Q: The target is the excinuclease ATPase subunit from Campylobacter: MKKILVLLALIAAVSNAEEFFELSIDEALKSPLASEYILPDVKVEFGNGYKGDIITNAVASRKERGDVGAKKQKCEKAFLDAVNAFQRRVKKEHGSKVVNLVSFLYGKEFSSKTHYQCLYTNKFTVRLKGDIAR

The starting minibinder is: QPPQQYTNEELAVLIRGRDNLTEEEFNNPQVRAVLAELQDPEVREMERRAAEARAREQQGQQAENADGVMPLEEFEELSRALREQLAQRIAQQ

The two are predicted to dock like this:
Amino acid sequence: MKKILVLLALIAAVSNAEEFFELSIDEALKSPLASEYILPDVKVEFGNGYKGDIITNAVASRKERGDVGAKKQKCEKAFLDAVNAFQRRVKKEHGSKVVNLVSFLYGKEFSSKTHYQCLYTNKFTVRLKGDIAR
Amino acid sequence: QPPQQYTNEELAVLIRGRDNLTEEEFNNPQVRAVLAELQDPEVREMERRAAEARAREQQGQQAENADGVMPLEEFEELSRALREQLAQRIAQQ
């Protein structure tokens, strides 16, 4: 939906309608959902810093429906799904690992080894930018 | 004035690209007015049909981005195409 567009025009005149969350990567990777998404044979390195050969620079975005009260569960699912997408791309491109994996909401990098960003508007959104290493 | 018609390509750019907006762009009233048009039931049906056509065309061929990962260059081009479409539609307001 952009059903929010009409409603947000009215709400934006009174308050900010969107919420940004910074959530723990370690908590997501240790959550019960992680076993459904994380491929144990594909390494993932969070945050900038890798200087080796890169096959592909890429973006993955994932959204989850839900009420704001479920933010932790929904954000973790979206994050794990996005990480899984990068891991599957490593296998498809015969790369070694995922590197330089950062949050990329609104086209803005958030580089952290410990946290990712999740945005709530009418859905929970996690967007990751990262590289497939040779 | 008749409703602005969309080609399938133009509609795909607006739908796929709207998530690429900056916070300032998302909050711009002129941009929000264009994006509100995408909630029109007739436009939504056009997108559904276009998505089905793309899926059928890609059947039997390897989809490059089936895993939902988009090369950065493609993401940036989609963002540029989106901004061009928005500028055109705002000018037609």

A: All structures and binding effects here come from computation, not measurement.

Q: Imagine a variant that differs from the start only by L35Q. How does its affinity compare?

A: Predicted affinity is far higher. Leu35, in the binder's third helix, has no stable contact, whereas Gln35 rests against target Tyr106. The binder repositions: its Phe26 reaches target Lys108, its Gln39 meets target Tyr106 and Leu119, and its Asp19 leaves target Lys63 and Arg127. Engaging the Tyr106 patch probably explains the gain. This becomes the parent sequence, the base for further mutations.

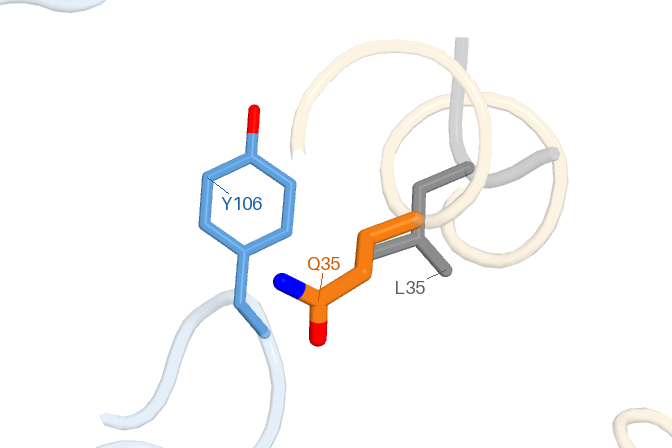
L35Q beside target Tyr106, with the old binder laid onto the new pose, the old side chain gray, the new one orange and the target's residues blue. Dashes in these pictures mark polar contacts in a single prediction; the description keeps to bonds found in a majority of the models.

Q: Is E64I bad news for binding?

A: No, predicted binding rises. Glu64, in a binder loop, has no lasting contact in the parent sequence. Ile64 lies against target Arg89 and Glu93, and its backbone hydrogen-bonds to target Arg89 and Lys92. Isoleucine may suit the hydrocarbon stems of these charged side chains. E64I joins the parent sequence.

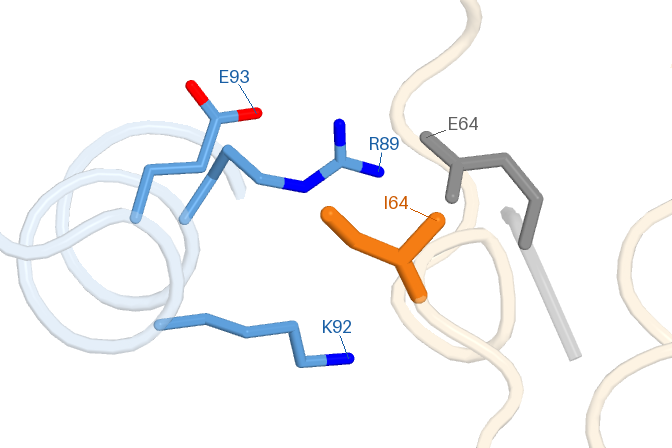
E64I with target Arg89, Lys92 and Glu93.

Q: Suppose E47Y is introduced. What happens to binding?

A: It is predicted to fall sharply. Glu47, in the binder's third helix, touches target Lys63 and forms a salt bridge with it. With tyrosine, the binder cannot be placed reliably, perhaps because that charge pairing is gone.

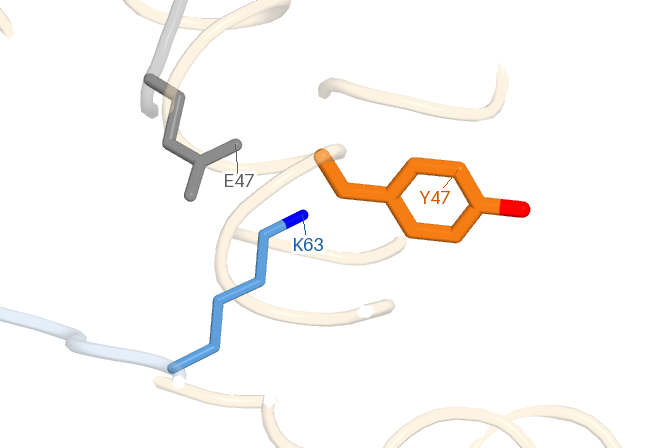
E47Y overlaid on the earlier pose, near target Lys63.

Q: How does affinity compare if the only change is A36R?

A: Predicted affinity is roughly unchanged, so the parent sequence stays. Ala36, in the binder's third helix, grazes target Glu18 and Tyr106, while Arg36 leans on target Tyr106 and Thr121. Elsewhere, gains and losses may cancel: binder Asp40 pairs with target Lys123, for instance, but binder Gln39 leaves target Leu119.

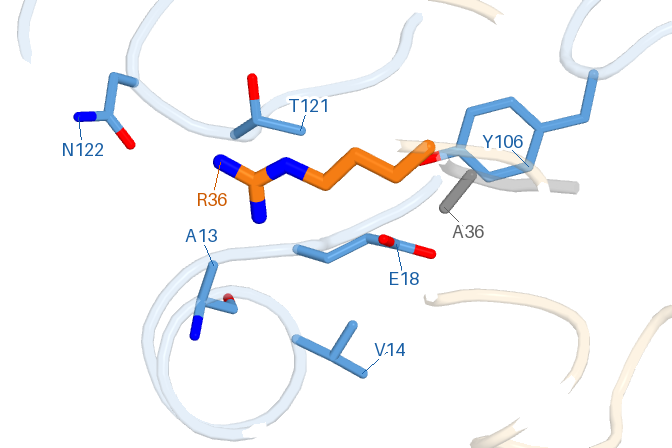
A36R with target residues including Glu18, Tyr106 and Thr121.

Q: Does D67K hurt binding?

A: Yes, predicted binding suffers badly. The binder's loop residue Asp67 forms a salt bridge with target Arg89 and a backbone hydrogen bond to target Arg62. Lysine would bring a positive charge to an already positive patch. Repulsion is plausible, though the variant has no dependable pose to show it.

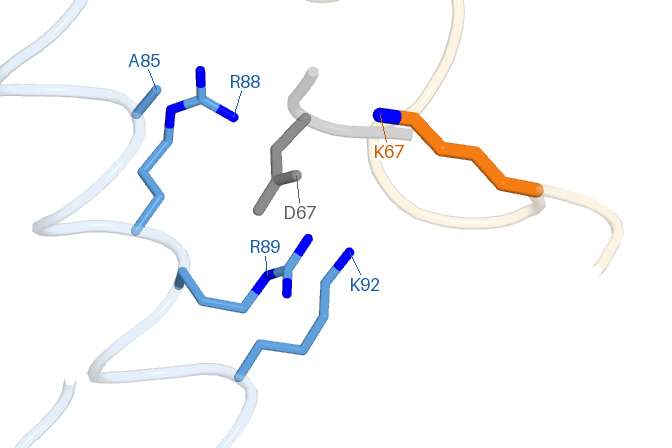
D67K overlaid on the earlier pose, with target Ala85, Arg88, Arg89 and Lys92.

Q: What happens with E23Y?

A: Computed binding drops steeply. Glu23, in the binder's second helix, makes a salt bridge with target Lys108, which neutral tyrosine cannot replace. That loss may be why no convincing complex emerges.

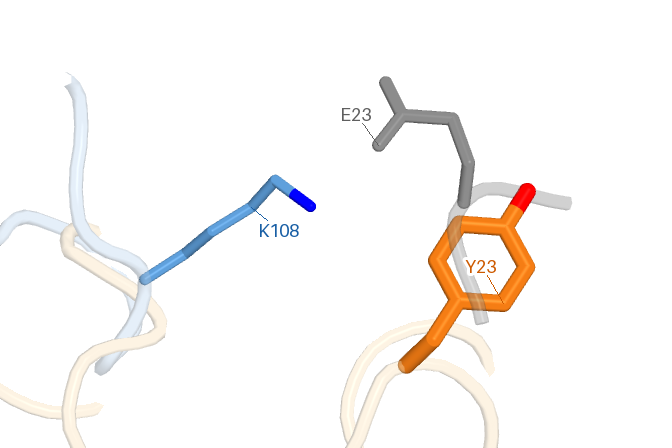
E23Y on the earlier pose, beside target Lys108.

Q: Picture F26Y and E57F together. How does affinity compare?

A: It is predicted to be far lower, with the binder's placement uncertain. In the parent sequence, Phe26 of the second helix nestles against target Tyr106 and Lys108, while Glu57 of the third only brushes target Lys92. One mutation adds a hydroxyl and the other trades a charge for a ring, but neither can be blamed alone.

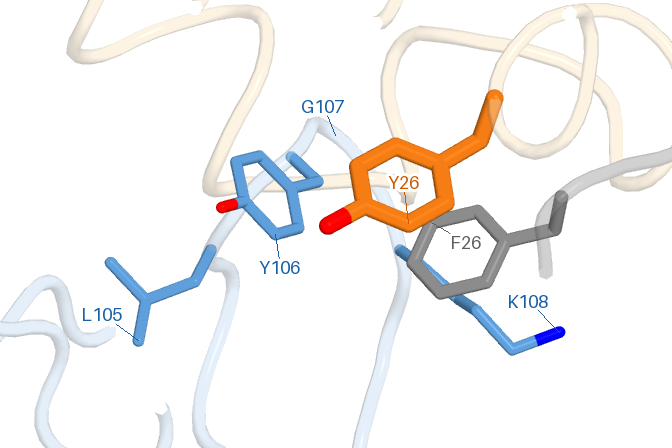
F26Y on the earlier pose, with target Leu105, Tyr106, Gly107 and Lys108.

Q: Is R18I bad for binding?

A: Yes, modelled binding is much weaker. Arg18, in a binder loop, lies against target Tyr106, and the isoleucine variant finds no clear docking position. A short, branched side chain may be unable to reproduce arginine's reach and polar interactions.

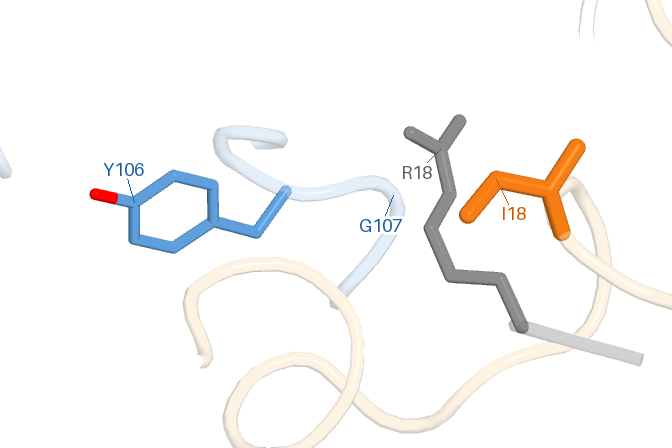
R18I on the earlier pose, near target Tyr106 and Gly107.

Q: If V43Y goes in, what does binding do?

A: It decreases in the prediction. Val43, in the binder's third helix, only skims target Ser61, Lys63, Thr125 and Arg127. Tyr43 presses on target Ser61, Arg62 and Lys63, and the binder shifts. Its Asp40 gains salt bridges, but its Arg18 and Phe26 leave target Tyr106 and its Glu23 loses target Lys108. The bulky ring seems to win local contact at the expense of another patch.

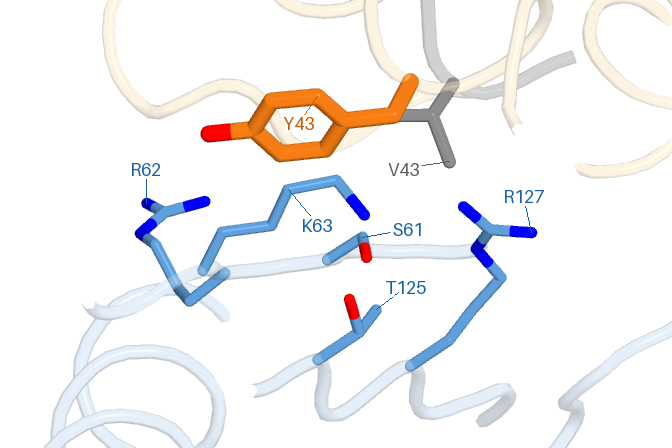
V43Y with target Ser61, Arg62, Lys63, Thr125 and Arg127.

Q: How would a variant with Q35L and V69L compare?

A: Its predicted affinity is far lower. Binder loop residue Val69 sits against target Ala85 and Arg89. Leu69 also reaches target Ala58, Ala60 and Phe86, but loses the backbone hydrogen bond to Arg89. Meanwhile, binder residue 35 lets go of target Tyr106, the pose moves, and binder Arg18, Glu23 and Phe26 lose contacts with target Tyr106 or Lys108. This resembles an undoing of the L35Q gain, although V69L may contribute.

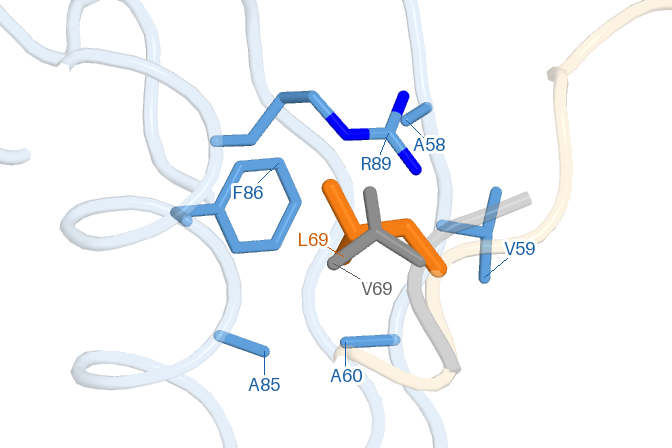
V69L among target Ala58, Val59, Ala60, Ala85, Phe86 and Arg89.

Q: Is Q39S with R44L bad news?

A: Yes, predicted binding suffers greatly. Both lie in the binder's third helix. Gln39 contacts target Tyr106 and Leu119, which the shorter serine does not, and position 44 has no regular partner before or after. The binder moves, and its Glu47 loses target Lys63. Lost reach at 39 is a possible cause, but the two effects are not separated.

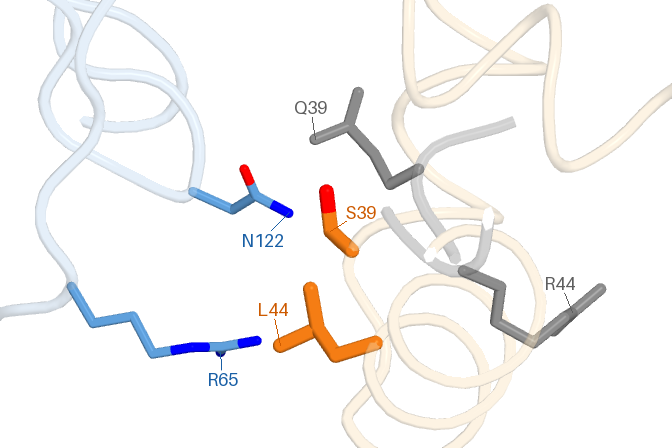
Q39S and R44L, with the old binder laid onto the new pose and target Arg65 and Asn122 drawn.

Q: What happens to binding with R18Y?

A: It is expected to fall a long way. Binder Arg18 touches target Tyr106, and with a ring in its place no trustworthy pose appears. Since isoleucine also fares poorly, the position may need arginine's particular shape or charge.

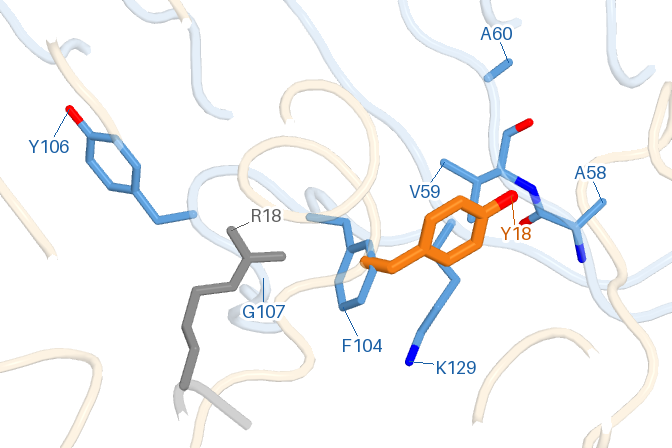
R18Y on the earlier pose, with target residues including Val59, Phe104 and Tyr106.

Q: Imagine I64V combined with L72S. Where does affinity land?

A: Far below the parent sequence in the prediction, and without a reliable pose. Binder Ile64 contacts target Arg89, Lys92 and Glu93. Leu72, in the binder's fourth helix, rests on target Asn57 and Lys129 and shares a backbone hydrogen bond with that asparagine. Both mutations remove hydrophobic surface, so either could be responsible.

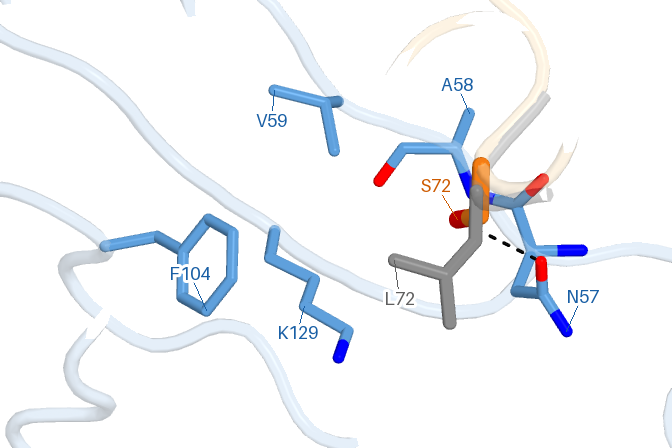
L72S with target Asn57, Ala58, Val59, Phe104 and Lys129.

Q: Does F26I harm binding?

A: Yes, predicted binding weakens. Binder Phe26 spans target Tyr106 and Lys108, whereas Ile26 keeps only the lysine, suggesting that a flat aromatic ring covers this patch better. More distant contacts change too, including loss of the backbone bond between binder Leu72 and target Asn57.

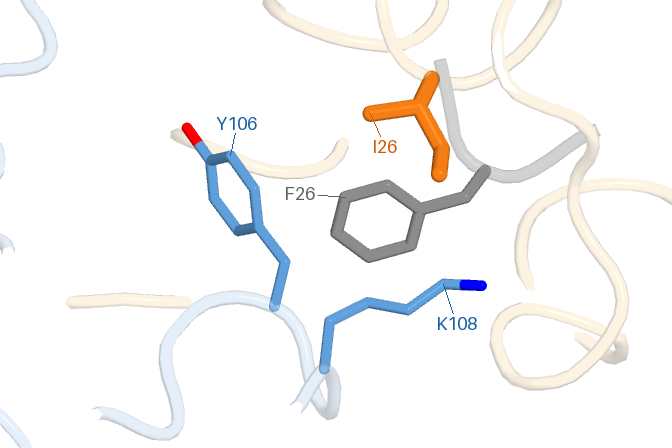
F26I beside target Tyr106 and Lys108.

Q: Suppose D67N is introduced. What follows?

A: A large decrease in computed binding, with no well-defined placement. Asparagine is close in shape to binder Asp67 but cannot form its salt bridge with target Arg89. That points to the negative charge itself as important.

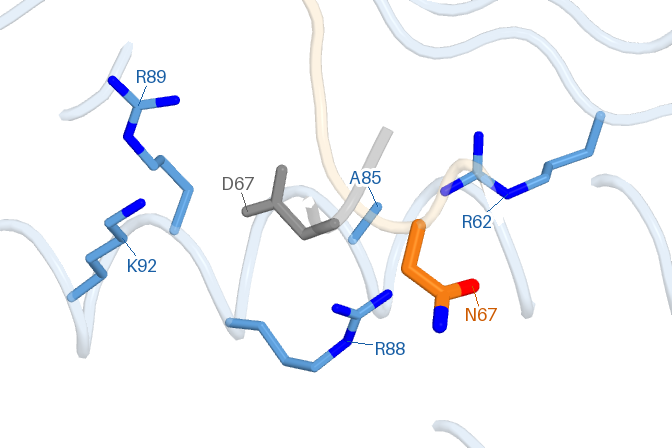
D67N with target Arg62, Ala85, Arg88, Arg89 and Lys92.

Q: And how does D67S compare with the parent sequence?

A: Predicted affinity is far lower. Binder Ser67 keeps neither the salt bridge to target Arg89 nor the backbone bond to target Arg62. The pose changes, and binder Gln39 and Glu47 lose target Leu119 and Lys63, respectively. Lysine, asparagine and serine all remove the negative charge, the likeliest common cause.

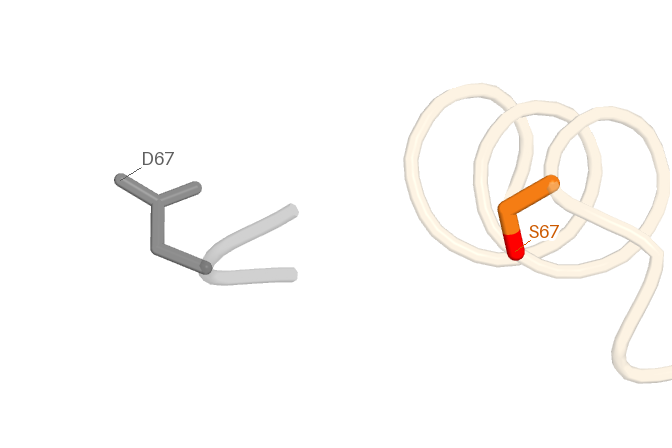
D67S, with the old binder laid onto the new pose and no target residue near enough to draw.

Q: Is A36R together with V43D bad news?

A: No, predicted binding rises, and both enter the parent sequence. Where alanine and valine made only glancing contact, binder Arg36 pairs with target Glu19 and touches target Thr121, while binder Asp43 hydrogen-bonds to target Ser61 and forms salt bridges with target Lys63 and Arg127. That lysine also exchanges binder Glu47 for binder Asp40. Since A36R alone is neutral, V43D appears to make the difference, by itself or in cooperation with it. A small acid seems to suit these positive strands better than tyrosine does.

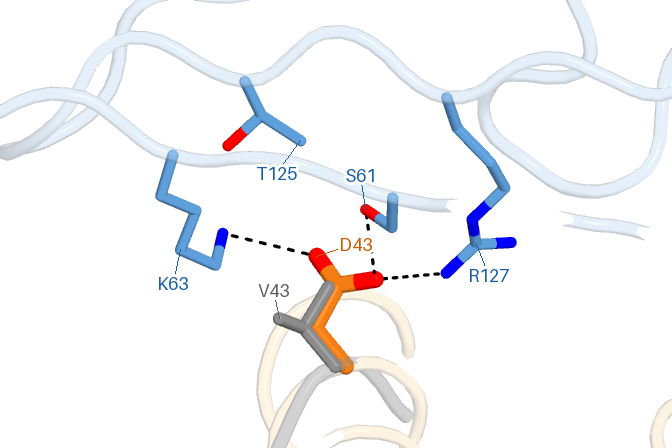
V43D, with the old binder laid onto the new pose, near target Ser61, Lys63, Thr125 and Arg127.

Q: What happens if F26Y and Q35L are now added?

A: Predicted binding stays put, and the parent sequence is retained. Binder Tyr26 keeps target Tyr106 and Lys108 but loses target Phe20. Binder Leu35 lacks glutamine's hydrogen bond to the backbone of target Tyr106, yet now stays against that residue, which may be why leucine is tolerated here. New salt bridges from binder Arg32 and Arg36 to target Glu18 may offset the losses.

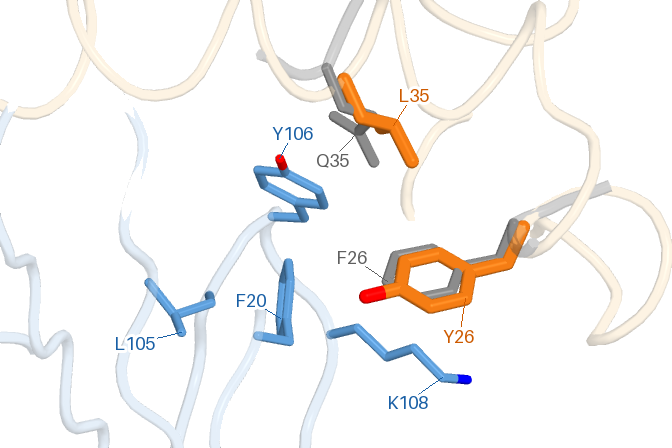
F26Y and Q35L with target Phe20, Leu105, Tyr106 and Lys108.

Q: Which design is best overall?

A: The one carrying L35Q, A36R, V43D and E64I. It is predicted to bind far better than the start, with a confidently modelled interface: QPPQQYTNEELAVLIRGRDNLTEEEFNNPQVRAVQRELQDPEDREMERRAAEARAREQQGQQAINADGVMPLEEFEELSRALREQLAQRIAQQ

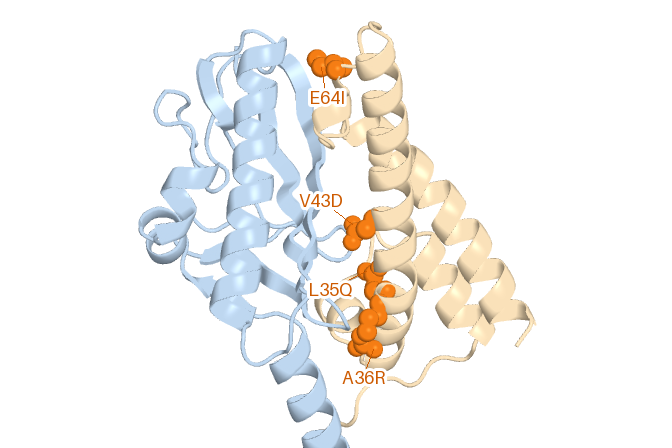
The whole final complex, with the target pale blue, the binder pale orange and side chains that differ from the start as orange spheres.

Q: What does this target want from a binder?

A: The predictions favor covering the target's loop around Tyr106 and Lys108. On the binder, that means arginine at 18, an acid at 23, an aromatic ring at 26, and glutamines at 35 and 39 that both touch the tyrosine and hydrogen-bond to its backbone. Leucine at 35 looks acceptable only where it keeps contact with that tyrosine.

They also favor acids facing the target's positive patches: binder Asp43 at target Lys63 and Arg127, supported by binder Asp40 and Glu42, and binder Asp67 at target Arg89 and Lys92. Hydrophobic side chains complete the interface, with binder Ile64 and Val69 along the target helix bearing Arg89, and binder Met46, Leu72 and Phe75 along the target strand from Asn57 to Ser61. Of those, only Ile64 is tested in isolation.

The predictions argue against removing the charge at binder positions 23 or 67, replacing Arg18 with a hydrophobic or aromatic residue, losing the ring at 26, or putting a bulky ring at 43. Extra contact at one spot appears to be a poor trade if it draws the binder away from target Tyr106 and Lys108.